The target is the NIF system FeS cluster assembly NifU N-terminal domain-containing protein from Spiroplasma.

Target sequence: MENKDPIFLRQIIMEHYANPTQKGLLKNPTSLYIHQASDSCIDDIHLELEIANNKITSAKFDGIGCAISTAVTDIMAVEIIDKPVAMAIKIIDNYLNMLFERKYDETMLNELIAFINVPKQPNRIKCASIGINGFLKLLQEHEKTQK

Starting minibinder: GRSREEFYEYMREAYEELKREYPEELKGFSYDDFEWLAMQEIYSENEDPSEEELYRKFEEFFEEFAELLEEFRRRRQ

Co-folded model of the target and the binder:
Amino acid sequence: MENKDPIFLRQIIMEHYANPTQKGLLKNPTSLYIHQASDSCIDDIHLELEIANNKITSAKFDGIGCAISTAVTDIMAVEIIDKPVAMAIKIIDNYLNMLFERKYDETMLNELIAFINVPKQPNRIKCASIGINGFLKLLQEHEKTQK
Amino acid sequence: GRSREEFYEYMREAYEELKREYPEELKGFSYDDFEWLAMQEIYSENEDPSEEELYRKFEEFFEEFAELLEEFRRRRQ
């Protein structure tokens, strides 16, 4: 049975939508924070990262989002915890390459495979990327401040 | 059978039934989310299903989706 079975993909999405483990901000003063919102969609997502010794120690989000945006943001948060910042950026870039139909490494997707059919539905691409872009912006800002 | 024009209304009514039965499990889960998941499964093997196939595949999706929501409700309790 292939990992791309729509029933399997739905199960991943619904599990992370209904039972997200990374939803709920810690609001620590040292957390990196960004607010992602768009006039063109209902998504209104707040993201936090904690980084220590160039490794992500916490990734959290909260707010209002569609099922896709909620699920993908929770999955990505889980995926990047305990990763060096550079590796987290690679994971995110690989996912975005899949989403925008560029060359990507499918073996790096893990549960992000749940969104492999989103490129066939262009009106869903924003939902599938708004939280992810928030994490990416925070990681890129962190790298800019390092020497 | 029912027509293709009536299919989207049928899906919406099905979603509203689930929302009433599983309000906590579907909190923040929109009709658009439901439709997207259903359509992924319906069109996975056939990009142009007949009217009969369209309703049959949706009803299979609905049954499985309702079972999943019941499982989530049981886990919450």

All structures and binding outcomes here were predicted by computation, and none was measured.

## Design 1: Glu41Phe and Arg75His

Glu41Phe in helix 2 and Arg75His in helix 3 were together predicted to impair binding severely. In the starting binder, Glu41 formed a salt bridge with target Arg10, and Arg75 with target Glu15. The mutant could not be placed reliably on the target, so losing those charge pairs was only a plausible cause.

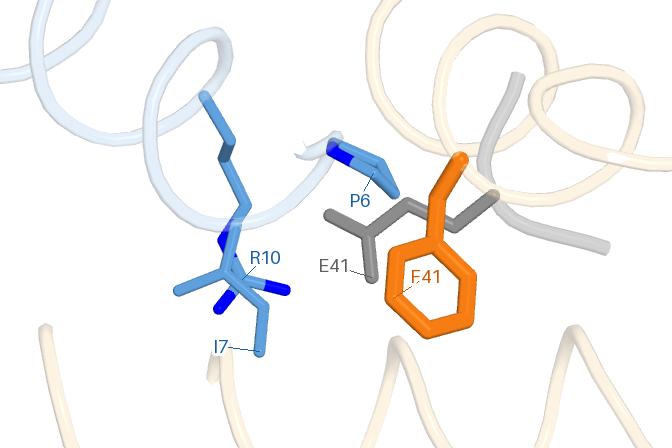
Glu41Phe, with the old side chain in gray, the new one in orange, and target Pro6, Ile7 and Arg10 in blue. Only one of the repeated predictions is pictured each time, with dashes for its possible hydrogen bonds; the text goes by what most predictions agree on, which may be fewer bonds.

## Design 2: Glu64Asp and Phe65Met

Glu64Asp and Phe65Met, neighbors in helix 3, were predicted to be beneficial, and this design became the parent. Asp64 kept the salt bridge to target Arg10, while Met65 lay against target Arg10 and Met14 just as phenylalanine had. The unchanged partners suggested a better local fit, though neither mutation could be credited alone.

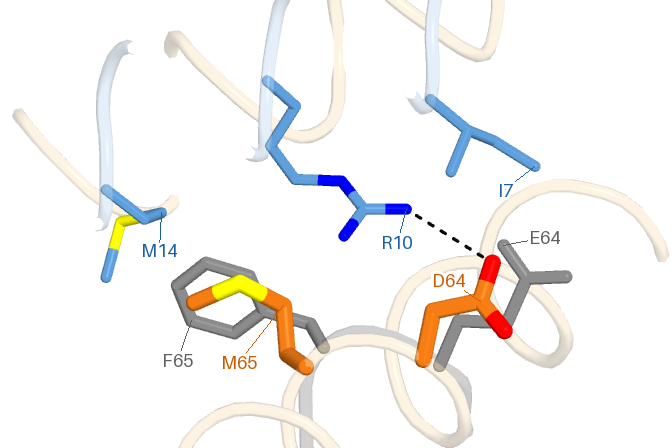
Glu64Asp and Phe65Met beside target Ile7, Arg10 and Met14.

## Design 3: Glu41Arg

Glu41Arg was predicted to be strongly deleterious. The arginine kept glutamate's contact with target Pro6 and also reached Ile7, but it put a positive charge beside target Arg10. Exchanging a salt bridge for repulsion probably accounted for the damage.

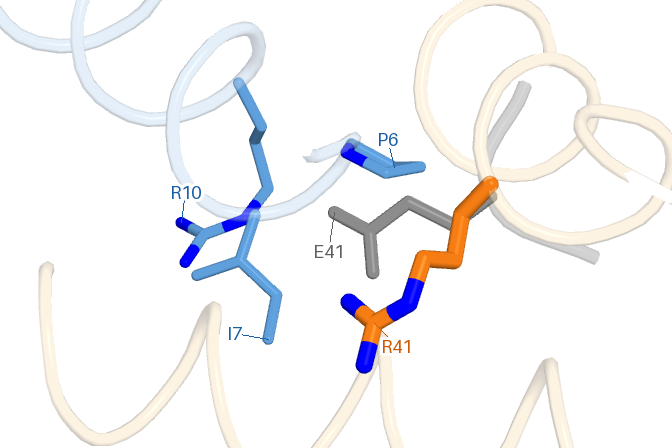
Glu41Arg with target Pro6, Ile7 and Arg10.

## Design 4: Met39Tyr

Met39Tyr, in helix 2, was expected to help binding and was carried forward. Neither side chain touched the target consistently, and binder Phe61 lost its packing against target Arg10. The contacts did not explain the gain.

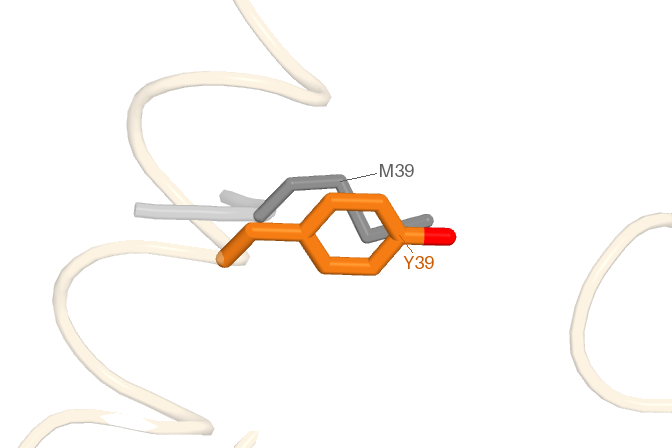
Met39Tyr, with no target residue near enough to be drawn.

## Design 5: Trp36Phe

Trp36Phe, in helix 2, was predicted to improve binding, making this the new parent. Like tryptophan, phenylalanine sat against target Ile68, Val118, Gln121 and Arg124. It traded target Ile13 for Asn117, and the hydrogen bond to Gln121 now involved the backbone.

Nearby, binder Tyr39 came to rest on target Gln121 and binder Gln40 on target Pro6, while binder Glu25 gained a backbone hydrogen bond to target Tyr17. The smaller ring may have let the helix settle more snugly.

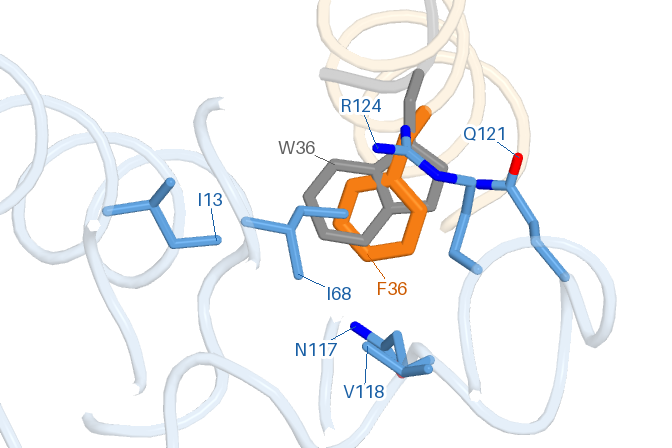
Trp36Phe among target Ile13, Ile68, Asn117, Val118, Gln121 and Arg124.

## Design 6: Glu41Leu and Arg75Gln

Combining Glu41Leu with Arg75Gln was expected to hurt binding badly. Leu41 still touched target Pro6 but gave up Ile7 and the salt bridge to Arg10, and Gln75 let go of target Glu15. Target Arg124 also switched partners, from binder Asp33 to Glu35. Neutral side chains apparently could not stand in for the charges, although each mutation's share was unclear.

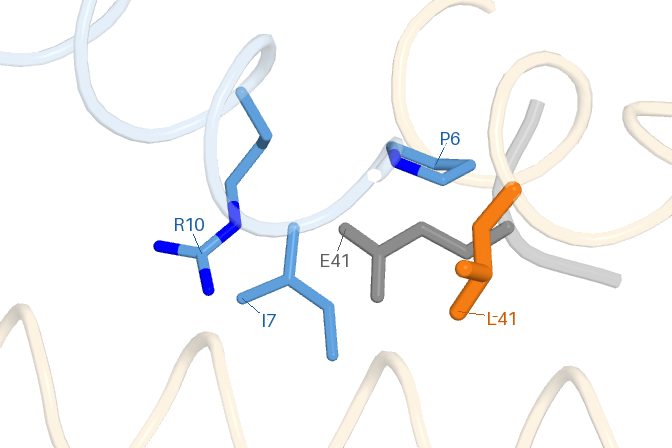
Glu41Leu next to target Pro6, Ile7 and Arg10.

## Design 7: Met65Phe

The reversion Met65Phe was predicted to impair binding. The ring met the same target residues, Arg10 and Met14, but binder Asp64 lost its salt bridge to Arg10. Binder Gln40 and Glu25 also lost their contacts with target Pro6 and Tyr17, respectively. This isolated a preference for methionine in this parent, perhaps because a flexible chain left Asp64 room to pair with the target arginine.

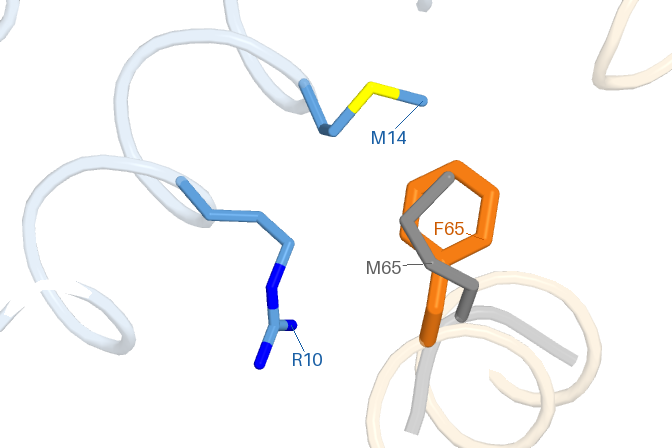
Met65Phe against target Arg10 and Met14.

## Design 8: Phe36Ile

Phe36Ile was predicted to be highly deleterious. Isoleucine reached target Ile68 and Arg124 but no longer Asn117, Val118 or Gln121. Target Arg124 also lost its backbone hydrogen bond with binder Asp32 and its salt bridge with binder Asp33. A short, beta-branched side chain seemed to fill this site poorly and unsettle the polar contacts around it.

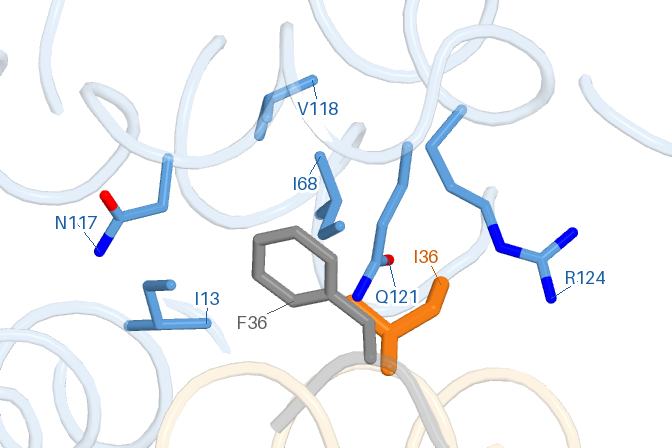
Phe36Ile among target Ile13, Ile68, Asn117, Val118, Gln121 and Arg124.

## Design 9: Ser44Asp and Leu69Met

Ser44Asp, in the loop after helix 2, and Leu69Met, in helix 3, were jointly expected to hurt binding. Asp44 lost serine's contact with target Pro6, while position 69 only grazed target Met14 with either side chain. Binder Glu45 gained a salt bridge to target Lys120, but binder Asp33 lost its own to target Arg124, and binder Phe36 parted from target Asn117. The losses presumably outweighed the gain.

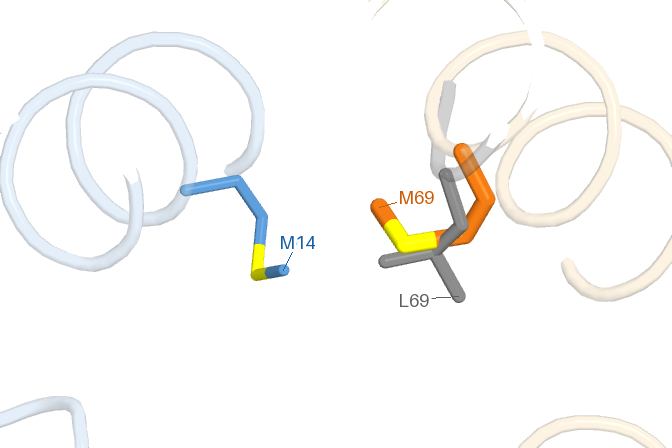
Leu69Met near target Met14.

## Design 10: Leu37Tyr

With Leu37Tyr, in helix 2, binding was predicted to be greatly impaired. The leucine had nestled against target Arg10 and Met14, and the mutant gave no trustworthy bound arrangement. Tyrosine may have been too bulky or too polar for that space.

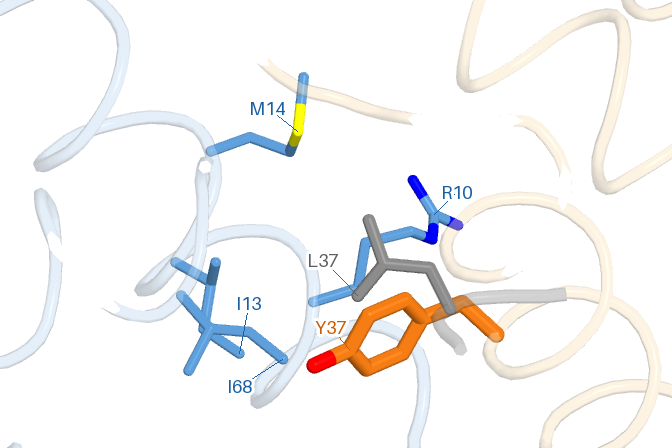
Leu37Tyr with target Arg10, Ile13, Met14 and Ile68.

## Design 11: Gly28Tyr and Phe36Leu

Gly28Tyr, in the loop before helix 2, and Phe36Leu were predicted to be neutral as a pair, so the parent was kept. Where glycine had only skimmed the surface, Tyr28 made a backbone hydrogen bond to target Tyr17 and leaned on target Ile64. Leu36 held target Ile68, Gln121 and Arg124 but lost Asn117 and Val118. Leucine may have been an adequate substitute, or the loop's gains may have offset its cost.

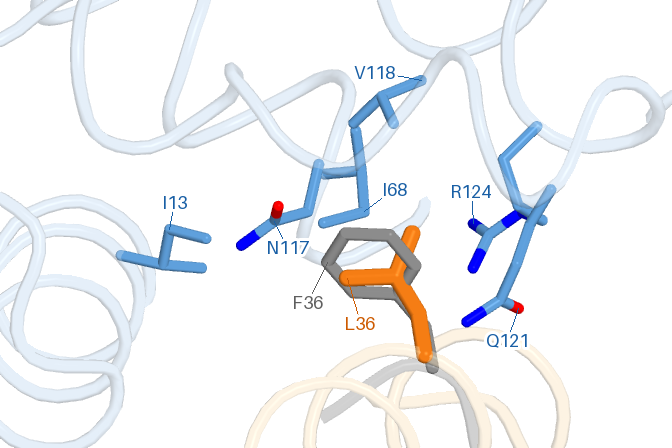
Phe36Leu among target Ile13, Ile68, Asn117, Val118, Gln121 and Arg124.

## Design 12: Lys27Phe

The loop mutation Lys27Phe was expected neither to help nor to hurt, and was not retained. Both residues made a backbone hydrogen bond to target Tyr17, which probably explained why the side chain mattered so little.

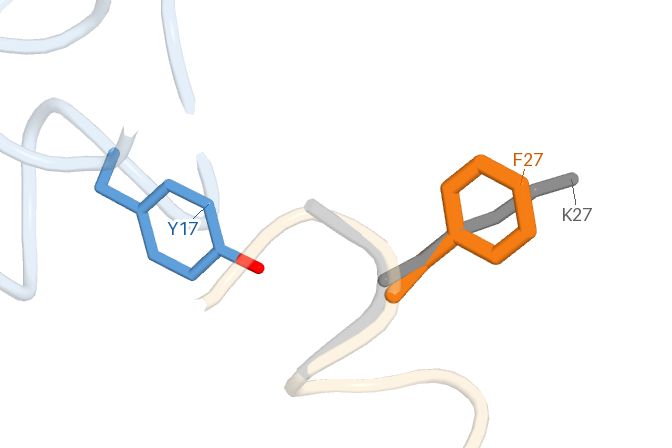
Lys27Phe beside target Tyr17.

## Design 13: Gly28Val

Gly28Val was predicted to be neutral, leaving the parent unchanged. Valine rested against target Tyr17, which glycine had merely brushed, but the added packing appeared to be worth little.

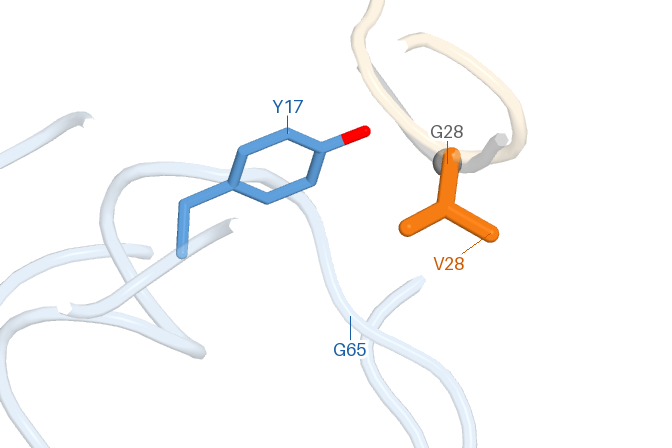
Gly28Val with target Tyr17 and Gly65.

## Design 14: Glu41Arg in the current parent

Glu41Arg, now alongside binder Phe36 and Tyr39, was predicted to be deleterious, though by a smaller margin than in design 3. Packing against target Pro6 and Ile7 survived, but target Arg10 lost its salt bridges to binder positions 41 and 64. No close approach of like charges appeared this time, suggesting that the lost pairing was costly in itself.

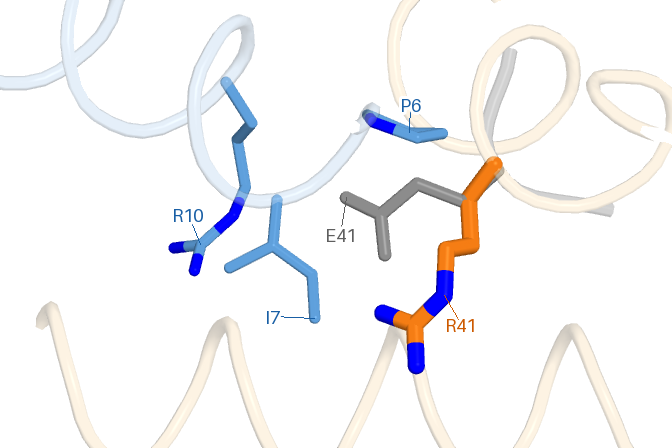
Glu41Arg alongside target Pro6, Ile7 and Arg10.

## Design 15: Phe61Trp and Asp64Trp

Introducing Phe61Trp and Asp64Trp into helix 3 was predicted to impair binding sharply. Trp61 lay against target Arg10, which Phe61 had hardly reached, and Trp64 covered target Arg10 and Gln11. However, that arginine lost its salt bridge with binder Asp64 and its contact with binder Leu37. Aromatic bulk seemed a poor exchange for the original arrangement, though the mutations were not tested separately.

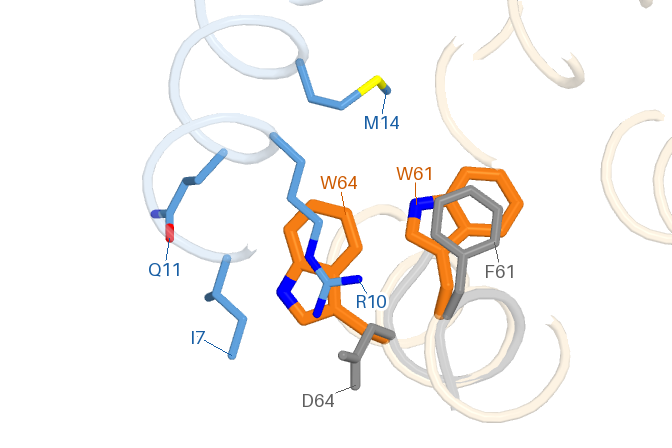
Phe61Trp and Asp64Trp with target Ile7, Arg10, Gln11 and Met14.

## Design 16: Tyr39Met and Gln40Asn

Tyr39Met and Gln40Asn, adjacent in helix 2, were expected to hurt binding. Met39 scarcely reached target Gln121, on which the tyrosine had rested. Asn40 still touched target Asn117 but lost glutamine's hydrogen bond to it, along with the packing against target Pro6 and Leu9. Reduced reach at either position could have been responsible.

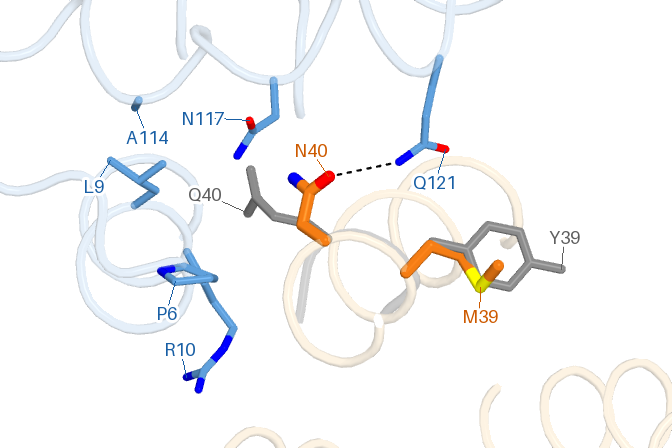
Tyr39Met and Gln40Asn with target Pro6, Leu9, Arg10, Ala114, Asn117 and Gln121.

## The final design

Design 5 was the best overall, carrying Trp36Phe, Met39Tyr, Glu64Asp and Phe65Met. Its interface was modelled with confidence, and its predicted binding was far better than that of the starting minibinder.

Final sequence: GRSREEFYEYMREAYEELKREYPEELKGFSYDDFEFLAYQEIYSENEDPSEEELYRKFEEFFEDMAELLEEFRRRRQ

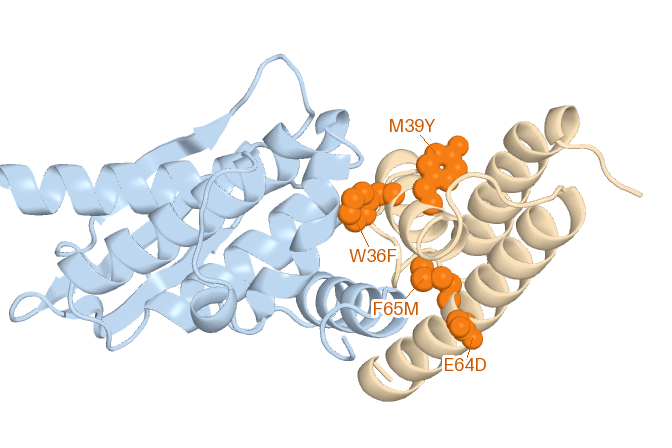
The final complex, with the target in pale blue, the binder in pale orange, and the side chains that differ from the start as orange spheres.

## What this target wants from a binder

The predictions favored acidic partners for target Arg10, supplied by binder Glu41 and Asp64, with the nonaromatic hydrophobic side chains of Leu37 and Met65 lying across target Arg10 and Met14. Binder Phe29, Leu68 and Phe72 also covered target Met14 but were never varied. Binder Arg75 paired with target Glu15, although it was only ever mutated together with Glu41.

At the target patch formed by Ile68, Asn117, Val118, Gln121 and Arg124, the predictions preferred phenylalanine at binder position 36 to tryptophan and, by a wide margin, to isoleucine. Leucine was tolerated in the company of Gly28Tyr. The favored binder also had Tyr39 and the long, polar Gln40 along helix 2, with Asp33 paired to target Arg124. Binder loop positions 27 and 28, beside target Tyr17, accepted substitutions without predicted gain.

The predictions argued against removing or reversing the charge at binder position 41, and against crowding target Arg10 with aromatic rings, whether at 37, at 65, or as tryptophans at 61 and 64 together.